Fitting a helical minibinder to an exonuclease domain-containing protein

A surface rich in prolines and aromatic rings, interspersed with charged groups and exposed backbone, poses a chemical problem: a binder has to cover the nonpolar atoms without stranding polar ones away from water. Here that surface belonged to an exonuclease domain-containing protein from Lentisphaerota, and the binder was 64 residues long. Every structure was predicted, and every binding outcome was inferred from those predictions rather than measured.

Target sequence: MQVITAIDFEYTGSSPGFNSLPWQIGLITVRDGKVCPGESFSSLLRVPPEQPFNPYTPGRWASIREEISAAPALPELWPQLQPWLQGRALLAHHVPTERSLLQQSFPFHHFGPWLDSLTLARVAYPRQRSYKLEDLSDALRLTAKLQTACPGKQAHDALYDALACAYLLQEILTAPGWRDSSLEALCALKA

Starting binder: MRREELRRKLRLNRRQYRQFKEHVPIWLKFAEDEEEAKLIKQYREEQEIIFPEEDKKLEEMLRQ

Backbone model:
Amino acid sequence: MQVITAIDFEYTGSSPGFNSLPWQIGLITVRDGKVCPGESFSSLLRVPPEQPFNPYTPGRWASIREEISAAPALPELWPQLQPWLQGRALLAHHVPTERSLLQQSFPFHHFGPWLDSLTLARVAYPRQRSYKLEDLSDALRLTAKLQTACPGKQAHDALYDALACAYLLQEILTAPGWRDSSLEALCALKA
Amino acid sequence: MRREELRRKLRLNRRQYRQFKEHVPIWLKFAEDEEEAKLIKQYREEQEIIFPEEDKKLEEMLRQ
């Protein structure tokens, strides 16, 4: 039995003199290649009040700045996050982004192995014109599943995007030639 | 523009140091055993040298 956690962060984006900081995390279980939409976690993440958001940063952060400022800091969530992040393979769309943030916030823990849904999609769908998660979701007709599993949310919400990564993996794994892929093979793929 | 780039790096280093100092007590609170706590304390000692040295380097470059 293979259990994978799909993970997504939403970020403030960079500004002069300010590195990008995460403001939301979303997690979802994929078990034996199937999304478990009822097994999920999401939280806002504290951003200091002086931190600007890059105005081109996606997401519905503008109307919830007070909630973000009052949210737990990412390291404060460790007891809730540990069961999701340790002992499981991890899935993200563009793994280096999520891996770097986890390493910065939890430098004394090892995370992985990692699957990259961006890499997987490039191999599985080499003629796709855009590999942005939202565009892949539309092209593969995943939007109805996402809206059912995450009602009232849309692209650039961290739980919604974690679900999108999870359903993208599920879709890829149902295709001929992919059904018998091992975790090790999926983690080793390069685009 | 080189001076402005140095000022941005200095502000960033100082914010990262502040964040680091906020995180250390949280990391220690959730350390799983004494070995992990020791690693956290060793990392703290190393970073408490590195951040001020970088601050000093950037300030010296700004004075030139």

The binder's first helix ran from the target loop at Pro16 to Asn19 across the target helix at Pro75 to Pro79, while its second helix lay against target Phe108 and His109. Each design below was made from, and compared with, the best one so far, called the parent sequence. Residues are the binder's unless marked as the target's.

The first design carried Leu39Arg, replacing a second-helix leucine that rested on target Phe108. Predicted affinity was about the same, and the parent sequence was kept. Arginine hydrogen-bonded to the backbone of that phenylalanine, perhaps trading a nonpolar contact for a polar one of similar worth.

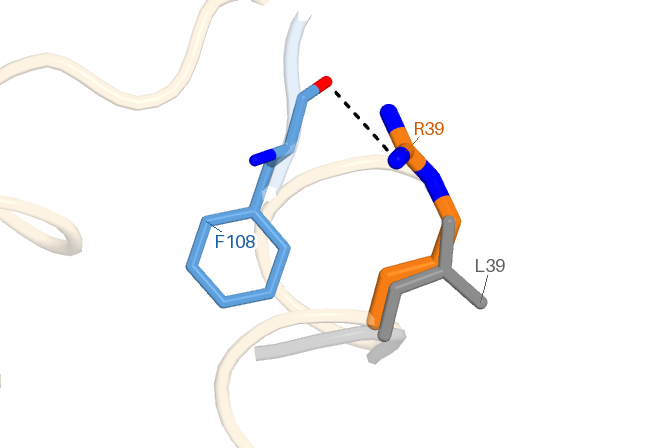
Leu39Arg beside target Phe108, with the old side chain in gray, the new one in orange and the target in blue. These views use one predicted model apiece and draw its polar contacts as dashes; only those that persist from model to model count as bonds in the text.

Phe30His altered a first-helix ring that lay across target Glu76, Trp78 and Pro79. Predicted binding hardly changed, so phenylalanine stayed. Histidine still met target Trp78 and Pro79, and Glu36 gained packing against target His109. A smaller ring could apparently cover enough of this patch.

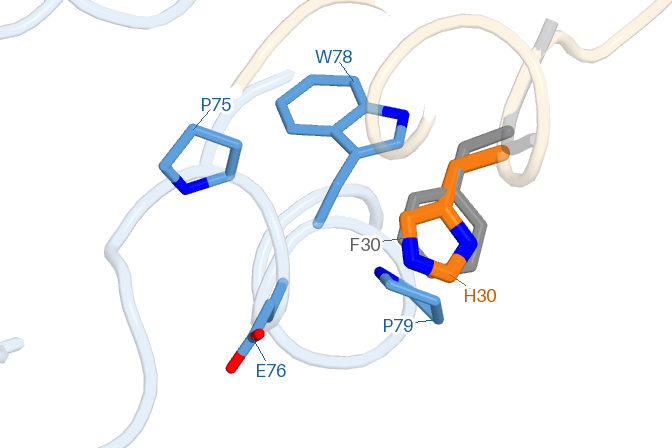
Phe30His with target Pro75, Glu76, Trp78 and Pro79.

Early in the first helix, Arg8Lys exchanged a side chain that leaned on target Pro16. The substitution left predicted affinity essentially unchanged and was not retained. Lysine made the same contact, plausibly because it too is long, flexible and charged.

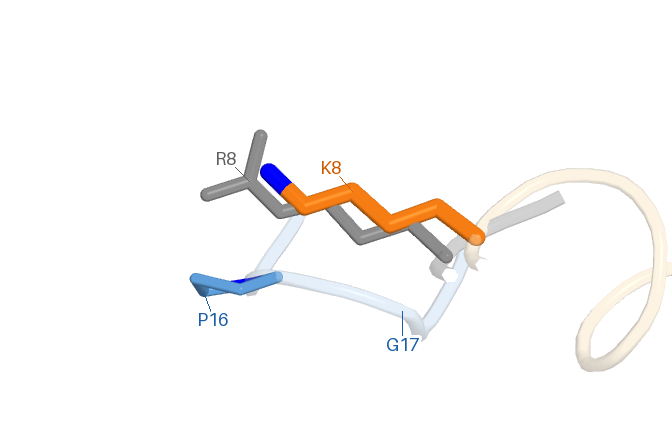
Arg8Lys near target Pro16 and Gly17.

The next design combined Arg18Gln and Ile26Phe in the first helix with Glu32Ser in the following loop. Ile26 had sat against target Pro75 and Glu76, whereas Arg18 and Glu32 only grazed target Glu50 and Gln82, respectively. Predicted binding was far weaker, and the design was dropped. No reliable bound arrangement emerged. Crowding by the new ring was one possibility, but the three effects could not be separated.

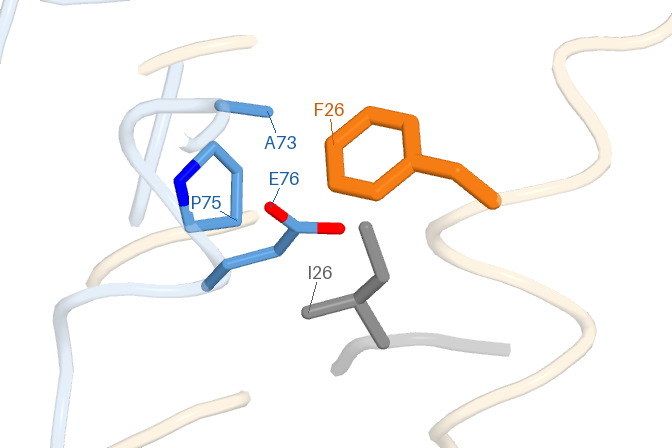
Ile26Phe, overlaid on the earlier pose, with target Ala73, Pro75 and Glu76.

His23Phe replaced a first-helix histidine in contact with target Pro75. Predicted affinity increased, and this design became the parent sequence. Phenylalanine met the same proline, and neighbouring Glu22 gained a salt bridge to target Arg46. Proline rings stack well on aromatic faces, so a broader, less polar face probably suited this spot.

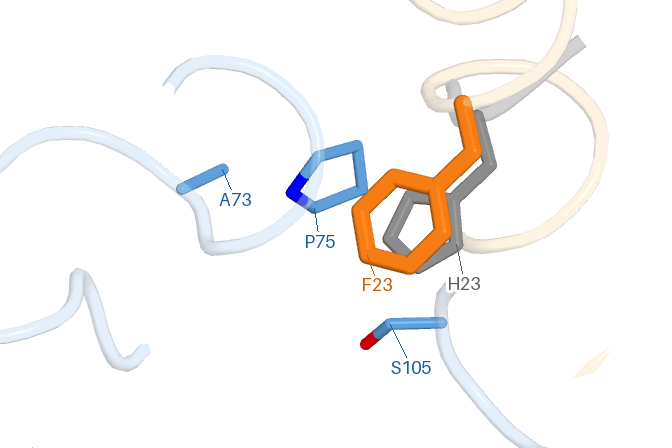
His23Phe with target Ala73, Pro75 and Ser105.

Arg8Glu, Leu12Arg and Leu39Arg were then made together. In the parent sequence, Arg8 touched target Pro16, Leu12 lay one turn along against target Phe18 and Asn19, and Leu39 had no consistent partner. There was little change in predicted binding, and none was carried forward. Glu8 contacted target Pro16 and Gly17, and Arg39 brushed target Phe108. Arg12 stretched along target Gly17 to Asn19 and hydrogen-bonded to the backbone of target Ser15. The cost of taking charged groups out of water may have offset the added contacts.

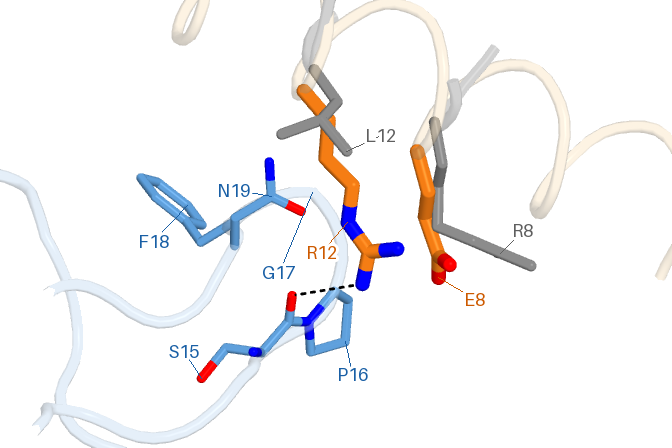
Leu12Arg and Arg8Glu along target Ser15 to Asn19.

Trp27Leu changed a first-helix residue that contacted target Pro75, Ser105, Pro107 and Phe108 and hydrogen-bonded to the serine's backbone. It was predicted to weaken binding greatly, so tryptophan remained. The variant could not be placed on the target with confidence, probably because leucine has neither the breadth of the indole ring nor its NH donor.

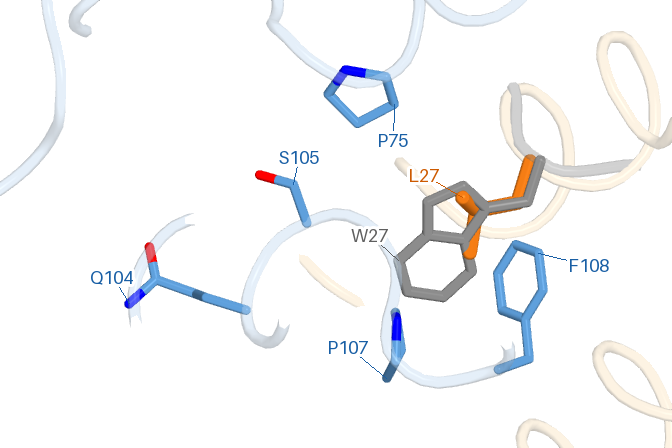
Trp27Leu, overlaid on the earlier pose, with target Pro75, Ser105, Pro107 and Phe108.

In the same helix, Gln19Trp replaced a glutamine that only skimmed target Leu21 and Gln104. Predicted affinity decreased sharply, and the parent sequence stood. Tryptophan reached target Leu21, Val47 and Pro48, but Leu12 lost its contact with target Phe18. The bulky ring may have made its own contacts at the cost of shifting the helix.

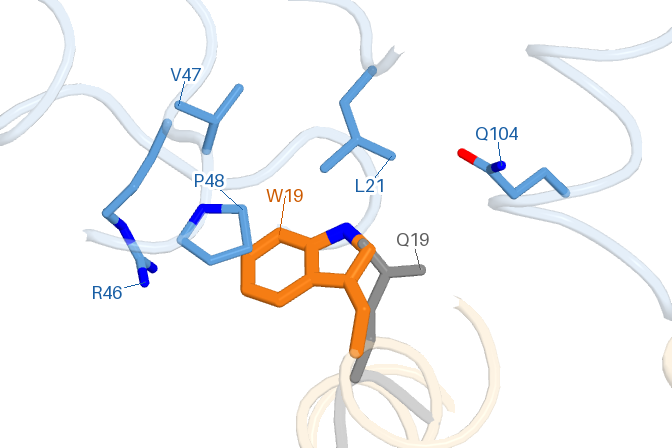
Gln19Trp with target Leu21, Val47, Pro48 and Gln104.

Ile26Lys put a charge where isoleucine had covered target Pro75 and Glu76. This design had much weaker predicted binding and was set aside. Although lysine might in principle have paired with the glutamate, no dependable complex was obtained. The site seemed to prefer a compact, branched hydrocarbon, which would also fit the earlier design containing Phe26.

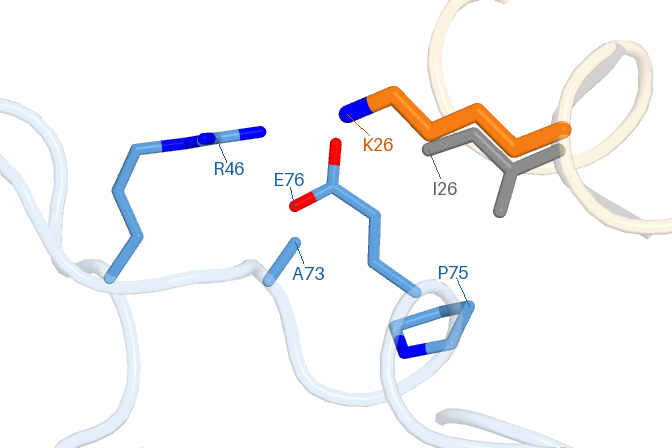
Ile26Lys, overlaid on the earlier pose, with target Arg46, Pro75 and Glu76.

Phe30His came up again, now alongside Phe23, with the original ring still on target Glu76, Trp78 and Pro79. Predicted affinity held roughly steady, and Phe30 was kept. Histidine preserved those contacts, supporting the idea that either flat ring could serve here.

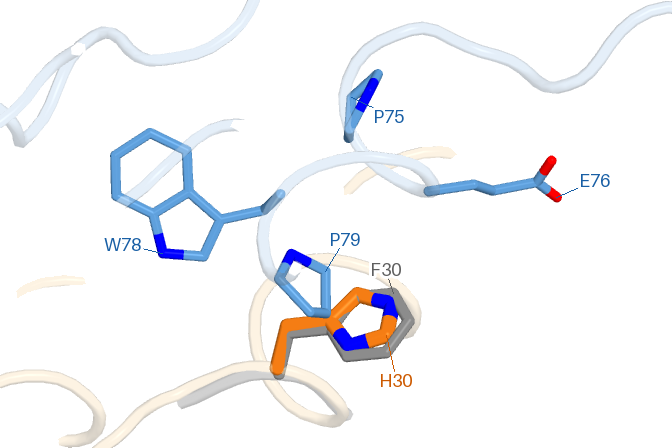
Phe30His beside target Glu76, Trp78 and Pro79.

Arg8Met removed the charge from the side chain touching target Pro16. Predicted binding became far weaker, and arginine stayed. Methionine found no lasting contact, and Leu12 came away from target Phe18 and Asn19. This end of the helix appeared to loosen, though the contacts did not explain why methionine differed so much from lysine or glutamate.

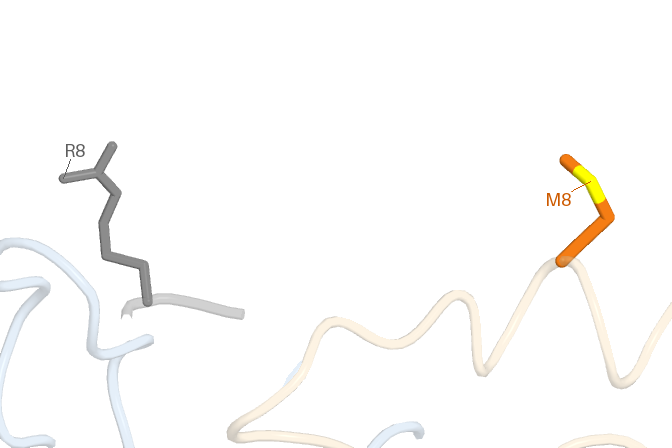
Arg8Met, with the earlier binder overlaid on the new pose.

Phe23Leu swapped the ring on target Pro75 for an aliphatic side chain. A large decrease in predicted affinity followed, leaving the parent sequence in place. The binder's position on the target became uncertain. Since both histidine and phenylalanine had rested on this proline, a flat ring probably mattered more than hydrophobicity alone.

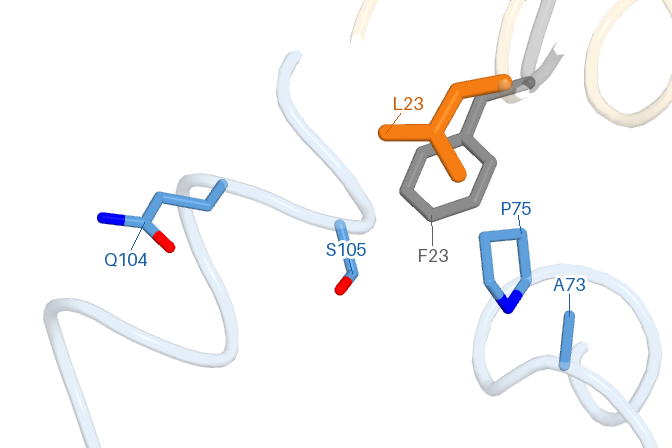
Phe23Leu with target Ala73, Pro75, Gln104 and Ser105.

Another design joined Arg8Gly, Phe30Arg and Glu36Ala. Arg8 had met target Pro16, Phe30 had covered target Glu76, Trp78 and Pro79, and Glu36, in the second helix, had lightly touched target Phe108 and His109. Together the substitutions were predicted to weaken binding severely, and they were discarded. With no trustworthy complex, the cause stayed open: glycine could have destabilized the helix, or arginine could have suited the target's rings poorly.

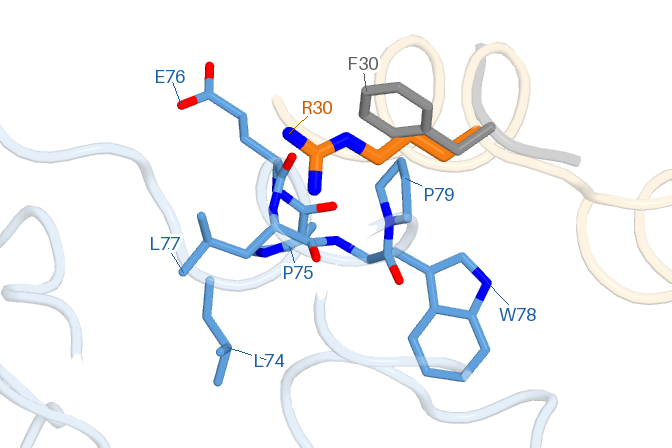
Phe30Arg, overlaid on the earlier pose, with target Glu76, Trp78 and Pro79.

Arg11Asn, Glu36Gln and Leu39Arg also came as a set. Neither Arg11, in the first helix, nor Leu39 had a steady partner, and Glu36 only brushed target Phe108 and His109. Predicted binding was stronger, and all three entered the parent sequence. Gln36 lay against target Phe108 and hydrogen-bonded to its backbone, while Arg39 settled on the same residue. Asn11 made no consistent contact, and Leu12 lost target Phe18. Closer engagement of target Phe108 was the likely reason, although no single substitution could be credited.

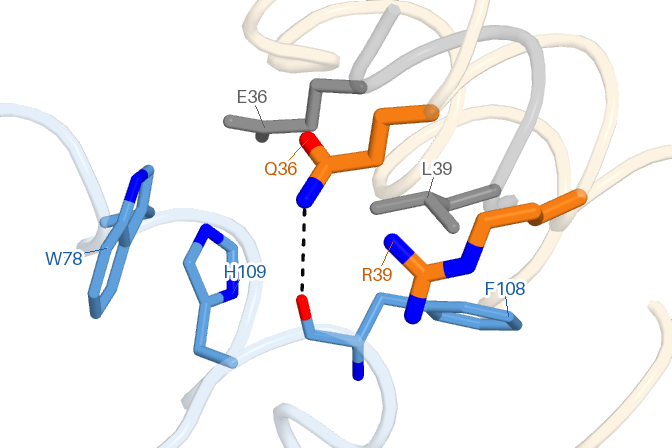
Glu36Gln and Leu39Arg with target Trp78, Phe108 and His109.

Leu12Ala, Arg18His and Glu32Asp were applied to this parent sequence, in which Leu12 touched target Asn19, Arg18 formed a salt bridge with target Glu50, and Glu32 hydrogen-bonded to target His109. Predicted affinity was much the same, and the set was not adopted. Ala12 grazed target Gly17, His18 had no stable partner, and Asp32 kept the hydrogen bond. Unless the effects cancelled, the lost salt bridge and leucine contact probably contributed little.

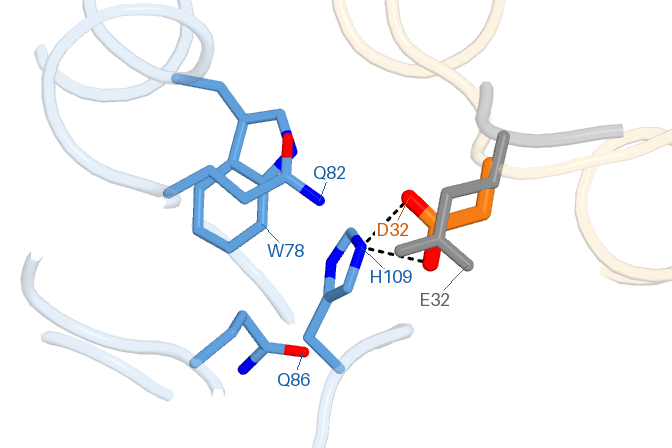
Glu32Asp with target Trp78, Gln82, Gln86 and His109.

The best design overall carried Arg11Asn, His23Phe, Glu36Gln and Leu39Arg. Its predicted binding was far stronger than that of the starting binder, and its interface was modelled with confidence.

Final binder: MRREELRRKLNLNRRQYRQFKEFVPIWLKFAEDEEQAKRIKQYREEQEIIFPEEDKKLEEMLRQ

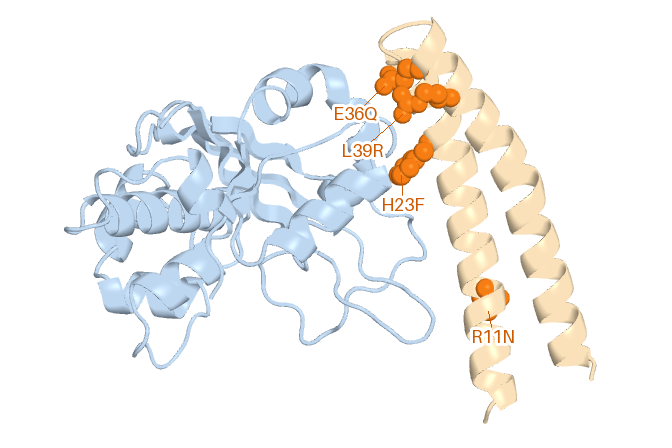
The whole final complex, with the target in pale blue, the binder in pale orange and the side chains that differ from the start as orange spheres.

The predictions favored a nonpolar core on the first helix: an aromatic ring at position 23, preferably phenylalanine, and a compact isoleucine at 26, both on target Pro75, with tryptophan at 27 covering target Pro107 and Phe108 and bonding to the backbone of target Ser105. Position 30 accepted phenylalanine or histidine. On the second helix, the favored set placed Gln36 and Arg39 around target Phe108, alongside the untested Ile40 and Tyr43. Positions 12, 18 and 32 looked more forgiving, and the residues tolerated at 8 were all charged. The predictions argued against leucine at 23 or 27, lysine at 26, methionine at 8 and tryptophan at 19, even though that larger ring made new contacts.